# A helical minibinder on the surface of a UspA domain

The binder covers a surface of the UspA domain protein from Natronomonas that runs from a strand, through a short helix and a loop, onto a longer helix. Valine and leucine side chains lie exposed there among aspartates and glutamates.

Target sequence: MYDDILVPTDGGEQMEEVIDQAVAIAADRGATLHGISVIDKGVFLTLDEHLKDAVEEELTTEAQEAVDELSAAADDADLESEAVVRRGRPGEEIRAYADEVGADLIVMGTRGADSHERRMLGSVSQDVVTESTLPVLVIPLEDD

Starting minibinder, 82 residues: SERARRLLEEVLGQMPDDEKKKQRLRKIFNDLIDNGNESGAYLFLAALQTYIKTKSEELFYRILSYKRARAAIDALKEIFGL

Folding the sequences together gives this model.
């Protein structure tokens, strides 16, 4: 149980805590960490071409940095890890990748220090929690 | 960046003439650029253009996960009363 742990990552400020928890669980169990960062194609649907090109460059850079951060943490802990950048609808891509790697746990956070006082989950996290057939560990994010 | 500032004016031209609101949006954008946060500036423009075209806040939440844009998106929401 929990031999392959999926960590969706967006490079948000709170990802350090999510990664730390995922690493701790993986280290305790000898599990493999699987990172995924999804570039949301919905971001581009309404953008004019020149803005789309510039934003796509920035989102690609962010996604690569996000998965590199997870890979580095796994390496520091002597854990096996794999990481990918995908493009599509985030919840769908996360679930598809979980199936591809045979993940049996998803570890994710709420979407950082979100200023929406009534929402504990971002839209991606909410989609994953409600649609997943796997256990999902959500790392709660609090005001400090 | 001259490219980023040009794109800002193109996006502002797509919204109703409300010069007070446009000036506030320019200040947010220029602060991002002046602080060396050009990626945050582009993400700000993406959120703004999408909101202008669709009136949907959905992209604000998606972009808030990018820490480079968080403060700017919060300010954007305040300007539009969201």
């Amino acid at each position: 149980m929990y031999d392959d742990i999926l960590v969706p990552t967006d490079g948000g400020e709170q990802m350090e805590e999510v990664i730390d928890q995922a690493v701790a669980i993986a280290a305790d169990r000898g599990a493999t960490l699987h990172g995924i960062s999804v570039i949301d194609k919905g971001v581009f649907l309404t953008l004019d071409e020149h803005l789309k090109d510039a934003v796509e460059e920035e989102l690609t850079t962010e996604a690569q940095e996000a998965v590199d951060e997870l890979s580095a943490a796994a390496d520091d802990a002597d854990l096996e890890s794999e990481a990918v950048v995908r493009r599509g609808r985030p919840g769908e891509e996360i679930r598809a990748y979980a199936d591809e790697v045979g993940a049996d746990l998803i570890v994710m956070g709420t979407r950082g220090a979100d200023s929406h006082e009534r929402r504990m989950l971002g839209s991606v996290s909410q989609d994953v929690v409600t649609e997943s057939t796997l256990p999902v560990l959500v790392i709660p994010l609090e005001d400090d | 960046s001259e490219r980023a500032r040009r794109l800002l004016e193109e996006v502002l031209g797509q919204m109703p003439d409300d010069e007070k609101k446009k000036q506030r949006l320019r200040k947010i954008f220029n602060d991002l650029i002046d602080n060396g946060n050009e990626s945050g500036a582009y993400l700000f423009l993406a959120a703004l253009q999408t909101y202008i075209k669709t009136k949907s806040e959905e992209l604000f939440y998606r972009i808030l996960s990018y820490k480079r844009a968080r403060a700017a998106i919060d300010a954007l929401k305040e300007i539009f009363g969201l």

At the outset, binder helix 3 lies along the target from Thr46 to Leu59. Helix 1 meets target His50, Leu51 and Ala54, while helices 4 and 5 reach target residues that include Asp40, Val43 and Glu62. Every structure and binding outcome described here is a computational prediction, not a measurement. Each mutant is compared with its parent, the best design up to that point.

## 1. Leu7Gln

In binder helix 1, Leu7 rests against target His50 and Leu51. With glutamine in its place, predicted binding is essentially unchanged, and the parent is kept. Gln7 only grazes those two residues, while binder Leu59 gains contact with target Gly42. Close hydrophobic packing at position 7 appears dispensable.

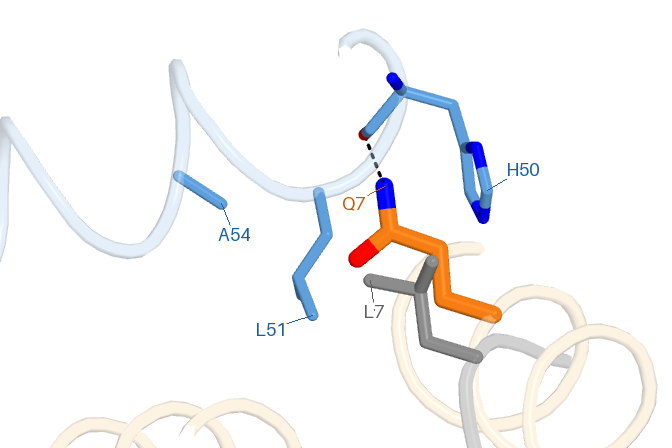
Leu7Gln beside target His50, Leu51 and Ala54, with the old side chain gray, the new one orange and target residues blue. Each close-up shows one of several predicted models, with close polar atoms joined by dashes; the text goes by what most predictions agree on, which may be fewer bonds.

## 2. Leu64Phe

Leu64, in the binder loop after helix 4, makes only glancing contact with target Arg111. Predicted affinity increases with phenylalanine, and this mutant becomes the parent. The ring lies against target Asp114, and binder Tyr42 and Arg62 gain contacts with target Val55 and Gly42, respectively. The larger side chain probably spans a gap that leucine leaves open.

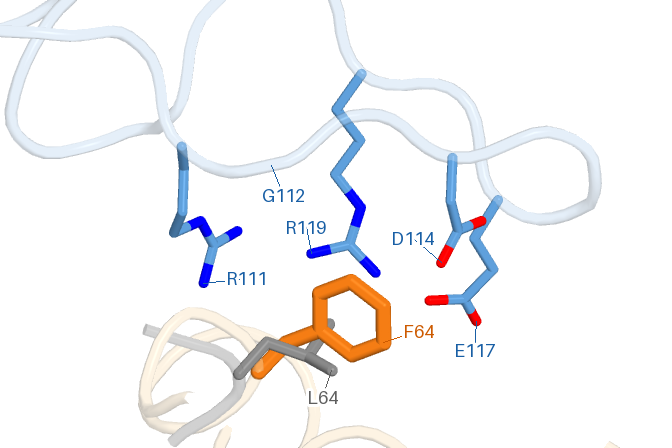
Leu64Phe with target Arg111, Asp114 and Arg119.

## 3. Tyr61Gln

Tyr61 in binder helix 4 leans on target Arg119. Glutamine leaves computed binding about level, so the edit is not adopted. Gln61 has no lasting partner; binder Leu59 loses target Val43, while binder Arg68 picks up target Glu62. The ring's contact seems to contribute little.

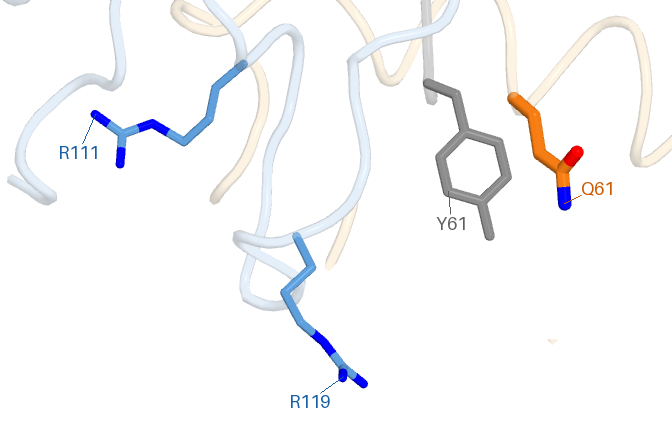
Tyr61Gln with target Arg111 and Arg119.

## 4. Ala46Leu

The methyl group of Ala46, in binder helix 3, touches target Leu47. Leucine is expected to reduce affinity sharply, and alanine stays. The mutant cannot be placed reliably on the target, so its contacts are unknown. The helix probably sits too close to this hydrophobic surface to admit three more carbons.

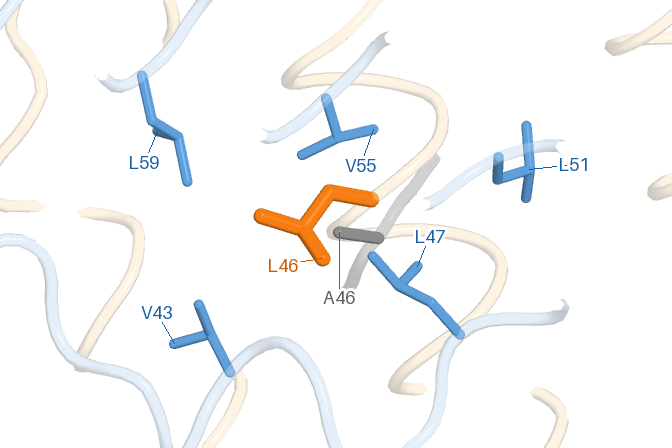
Ala46Leu among target Val43, Leu47, Leu51, Val55 and Leu59.

## 5. Tyr66Asn

Tyr66 in binder helix 5 brushes target Val38, Leu59 and Glu62. The asparagine mutant is predicted to bind more weakly and is set aside. Asn66 holds no steady contact, and the binder shifts: its Ile63 replaces its Leu59 against target Val43, and its Arg62 leaves target Gly42. Despite its light contacts, tyrosine may help to seat this part of the binder.

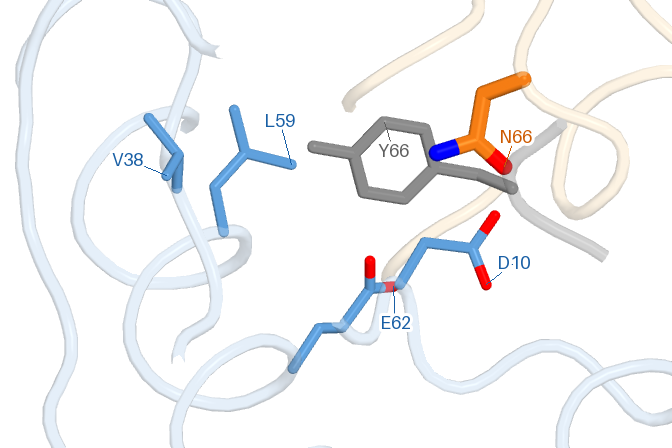
Tyr66Asn with target Val38, Leu59 and Glu62.

## 6. Arg70Glu

From binder helix 5, Arg70 forms a salt bridge with target Asp144. Computed binding goes down when the charge is reversed, and arginine is retained. The bridge disappears, packing around target Val43 and Val55 rearranges, and binder Glu10 comes near the similarly charged target Asp48. A carboxylate is probably a poor neighbor for the target's acidic tail.

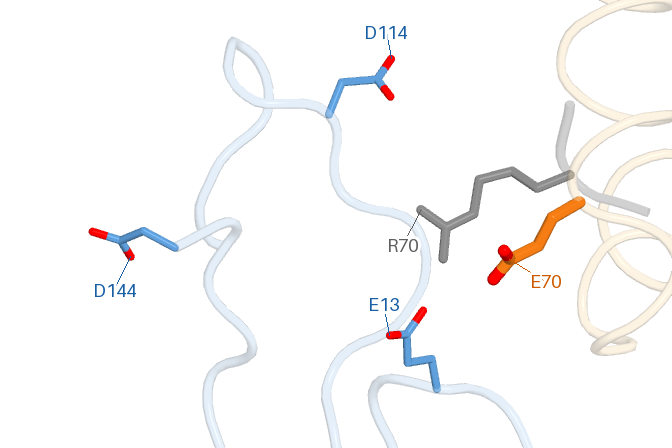
Arg70Glu with target Glu13, Asp114 and Asp144.

## 7. Leu45Val

Leu45 in binder helix 3 sits against target Leu51. Predicted binding is reduced with valine, so the parent stands. Val45 still reaches that leucine, but contacts change elsewhere, with binder Leu59 and Arg62 losing target Val43 and Gly42. Valine is shorter and less suited to a helix, and may alter how helix 3 settles.

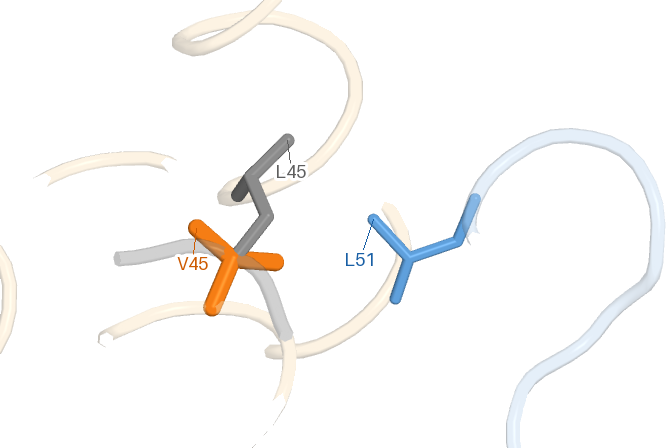
Leu45Val next to target Leu51.

## 8. Leu7Trp

This edit puts tryptophan where binder Leu7 meets target His50 and Leu51. Predicted affinity decreases steeply, and leucine remains. Trp7 keeps both contacts, but the binder moves: its Arg3 loses target Ala54 and a salt bridge to target Glu57, while its Glu10 hydrogen-bonds to target His50 and approaches the negative Asp48. Since glutamine is tolerated here, bulk is the likely problem.

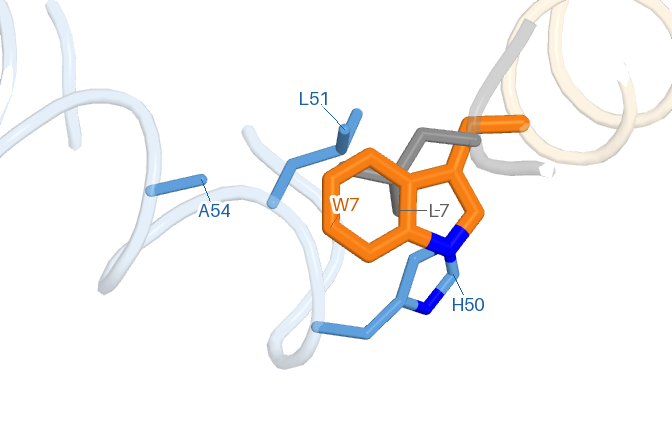
Leu7Trp with target His50, Leu51 and Ala54.

## 9. Ile63Leu

Ile63 in binder helix 4 just reaches target Val43. Exchanging it for leucine makes no appreciable difference to predicted affinity, and the parent is kept. Leu63 fits more closely against that valine, and binder Ser39 gains a hydrogen bond to target Glu58. Closer aliphatic packing at position 63 apparently adds little.

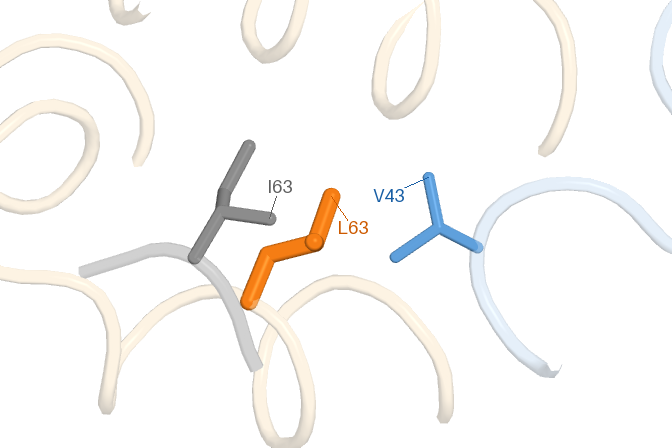
Ile63Leu next to target Val43.

## 10. Leu45Phe

Binder Leu45, the helix 3 partner of target Leu51, now becomes phenylalanine. This mutant is predicted to bind far more weakly and is discarded. No dependable bound arrangement emerges, perhaps because the ring is too large for the space. Together with the valine result, this suggests a narrow preference for leucine's size and shape.

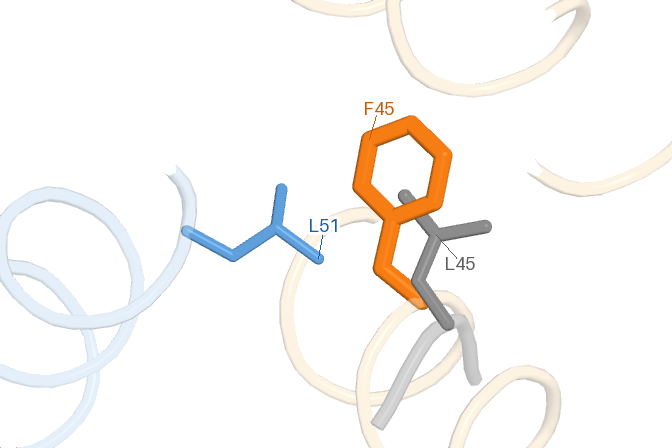
Leu45Phe next to target Leu51.

## 11. Ser39Thr

Near the start of binder helix 3, Ser39 touches target Glu58 and Glu62. Threonine is expected to enhance affinity, and the edit is carried forward. Thr39 contacts and hydrogen-bonds to both glutamates, with a backbone hydrogen bond to target Glu58 as well. Binder Arg70 also gains a salt bridge to target Asp143. The added methyl group may hold the hydroxyl in a useful orientation.

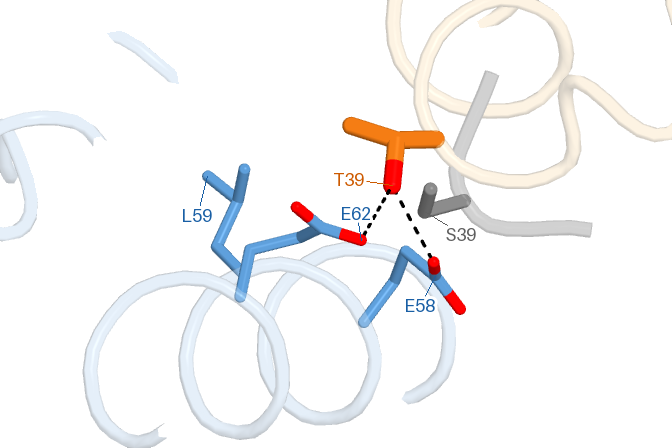
Ser39Thr with target Glu58, Leu59 and Glu62.

## 12. Thr39Asn

Asparagine replaces binder Thr39, which bonds to target Glu58 and Glu62. Computed binding goes down markedly, so threonine stays. Asn39 retains only hydrogen bonding to target Glu58, and binder Thr50, Leu59 and Arg62 lose their packing against target Thr46, Val43 and Gly42. Polarity alone seems insufficient, as the longer amide probably cannot match the hydroxyl's geometry.

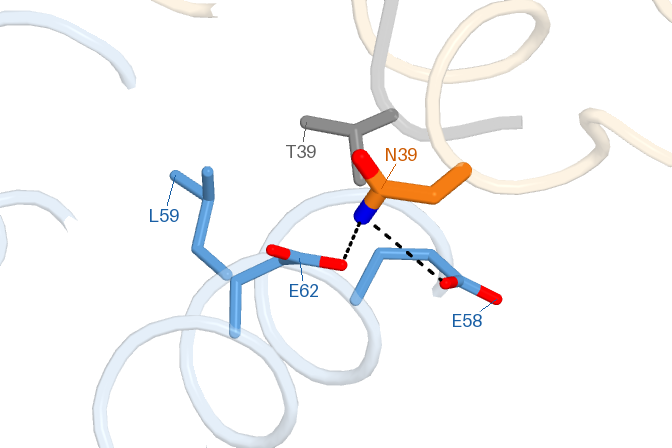
Thr39Asn with target Glu58, Leu59 and Glu62.

## 13. Ile63Tyr

Binder Ile63, still in faint contact with target Val43, is changed to tyrosine. Predicted binding is improved, making this the new parent. Tyr63 lies against that valine and hydrogen-bonds to target Asp40. The binder resettles, bringing its Glu10, Glu38 and Leu43 to target His50, Glu58 and Val43, while its Thr50, Arg62 and Tyr66 give up some packing. Because leucine reaches the same valine without benefit, the gain plausibly comes from the hydroxyl, the ring or the new seating.

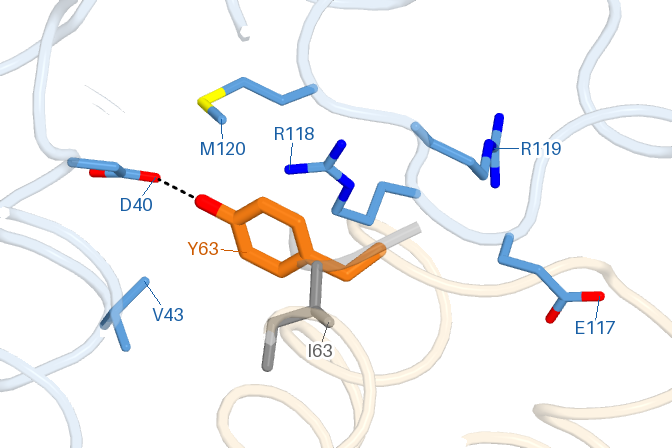
Ile63Tyr with target Asp40, Val43 and Glu117 through Met120.

## 14. Asn37Asp

Asn37 lies in the binder loop before helix 3 and has no regular partner on the target. Predicted affinity decreases greatly with aspartate, and the edit is dropped. Asp37 also lacks a partner, yet the binder shifts and loses contacts, including the backbone hydrogen bond between its Thr39 and target Glu58. Direct contacts at position 37 do not explain this; longer-range repulsion from the acidic target or a changed loop shape might.

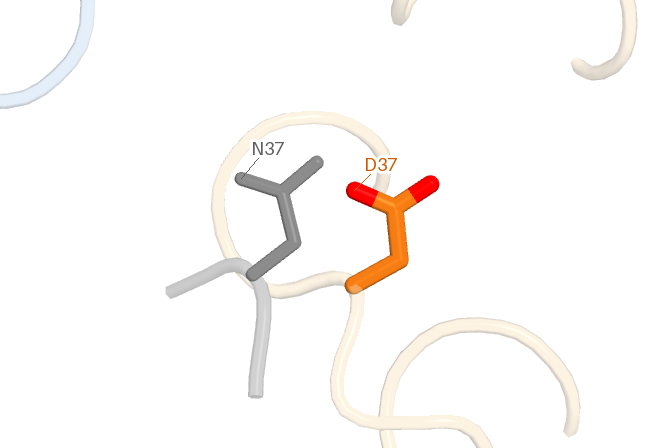
Asn37Asp, with the parent laid onto the new pose and no target residue near enough to draw.

## 15. Tyr61Asp

In the present parent, Tyr61 of binder helix 4 no longer touches the target consistently. Aspartate is expected to reduce affinity, and tyrosine is kept. Asp61 finds no partner either. The binder moves, gaining contacts around target Asp40 and Val43 but losing some at His50, Glu58 and Glu62. Glutamine is tolerated here in an earlier parent, so negative charge or aspartate's low helix propensity may be responsible.

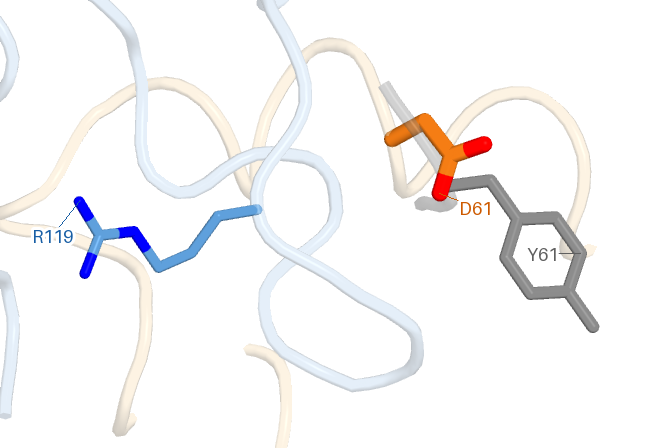
Tyr61Asp with target Arg119.

## 16. Tyr66Phe

This edit removes the hydroxyl from Tyr66 in binder helix 5, now without a stable target contact. Computed binding goes down, and the parent stands. Phe66 nestles against target Val43, Phe44 and Leu59, but the binder shifts, and its Glu10, Glu38 and Thr39 lose interactions with target His50 and Glu58. The new hydrophobic contact may draw the binder out of a more favorable position.

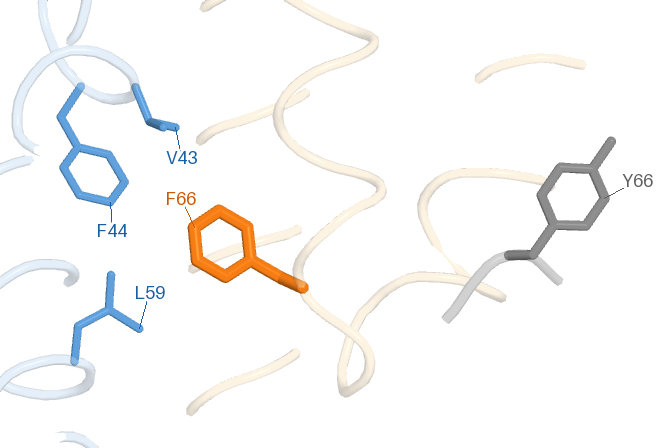
Tyr66Phe with target Val43, Phe44 and Leu59, the parent being laid onto the new pose.

## What the target asks of a binder

The best design combines Leu64Phe, Ser39Thr and Ile63Tyr. It is predicted to bind far more tightly than the starting design, through a confidently modelled interface.

Final sequence: SERARRLLEEVLGQMPDDEKKKQRLRKIFNDLIDNGNETGAYLFLAALQTYIKTKSEELFYRYFSYKRARAAIDALKEIFGL

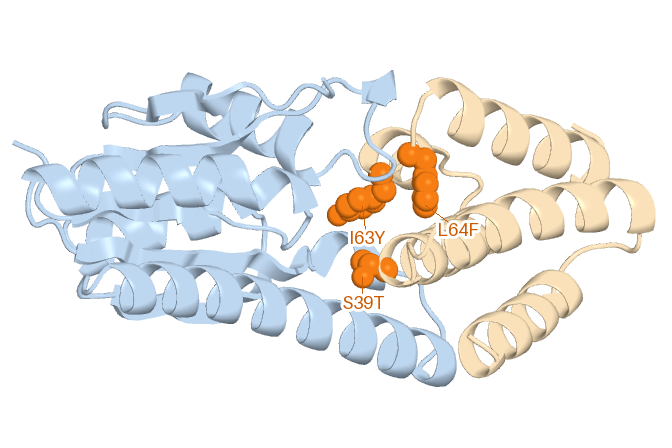
The final complex, with the target pale blue, the binder pale orange and the side chains from Ser39Thr, Ile63Tyr and Leu64Phe as orange spheres.

Binder helix 3 carries the center of the modelled interface. Its Tyr42, Leu43, Leu45 and Ala46 cover target Val43, Leu47, Leu51, Val55 and Leu59, and the predictions favor leucine at position 45 and a small alanine at 46. Binder Gln49, Thr50 and Lys53 make polar contacts with target Thr46 and Asp48, while binder Arg3 and Arg62 pair with target Glu57 and Asp40, although no mutant tests these directly.

Around this center, the predictions favor threonine at binder position 39 for target Glu58 and Glu62, tyrosine at 63 for target Asp40 and Val43, and phenylalanine at 64. They also favor keeping binder Tyr66 and Arg70. They disfavor extra bulk at binder positions 7, 45 and 46, and new carboxylates at 37, 61 and 70, even where the side chain makes no steady contact with this acidic target.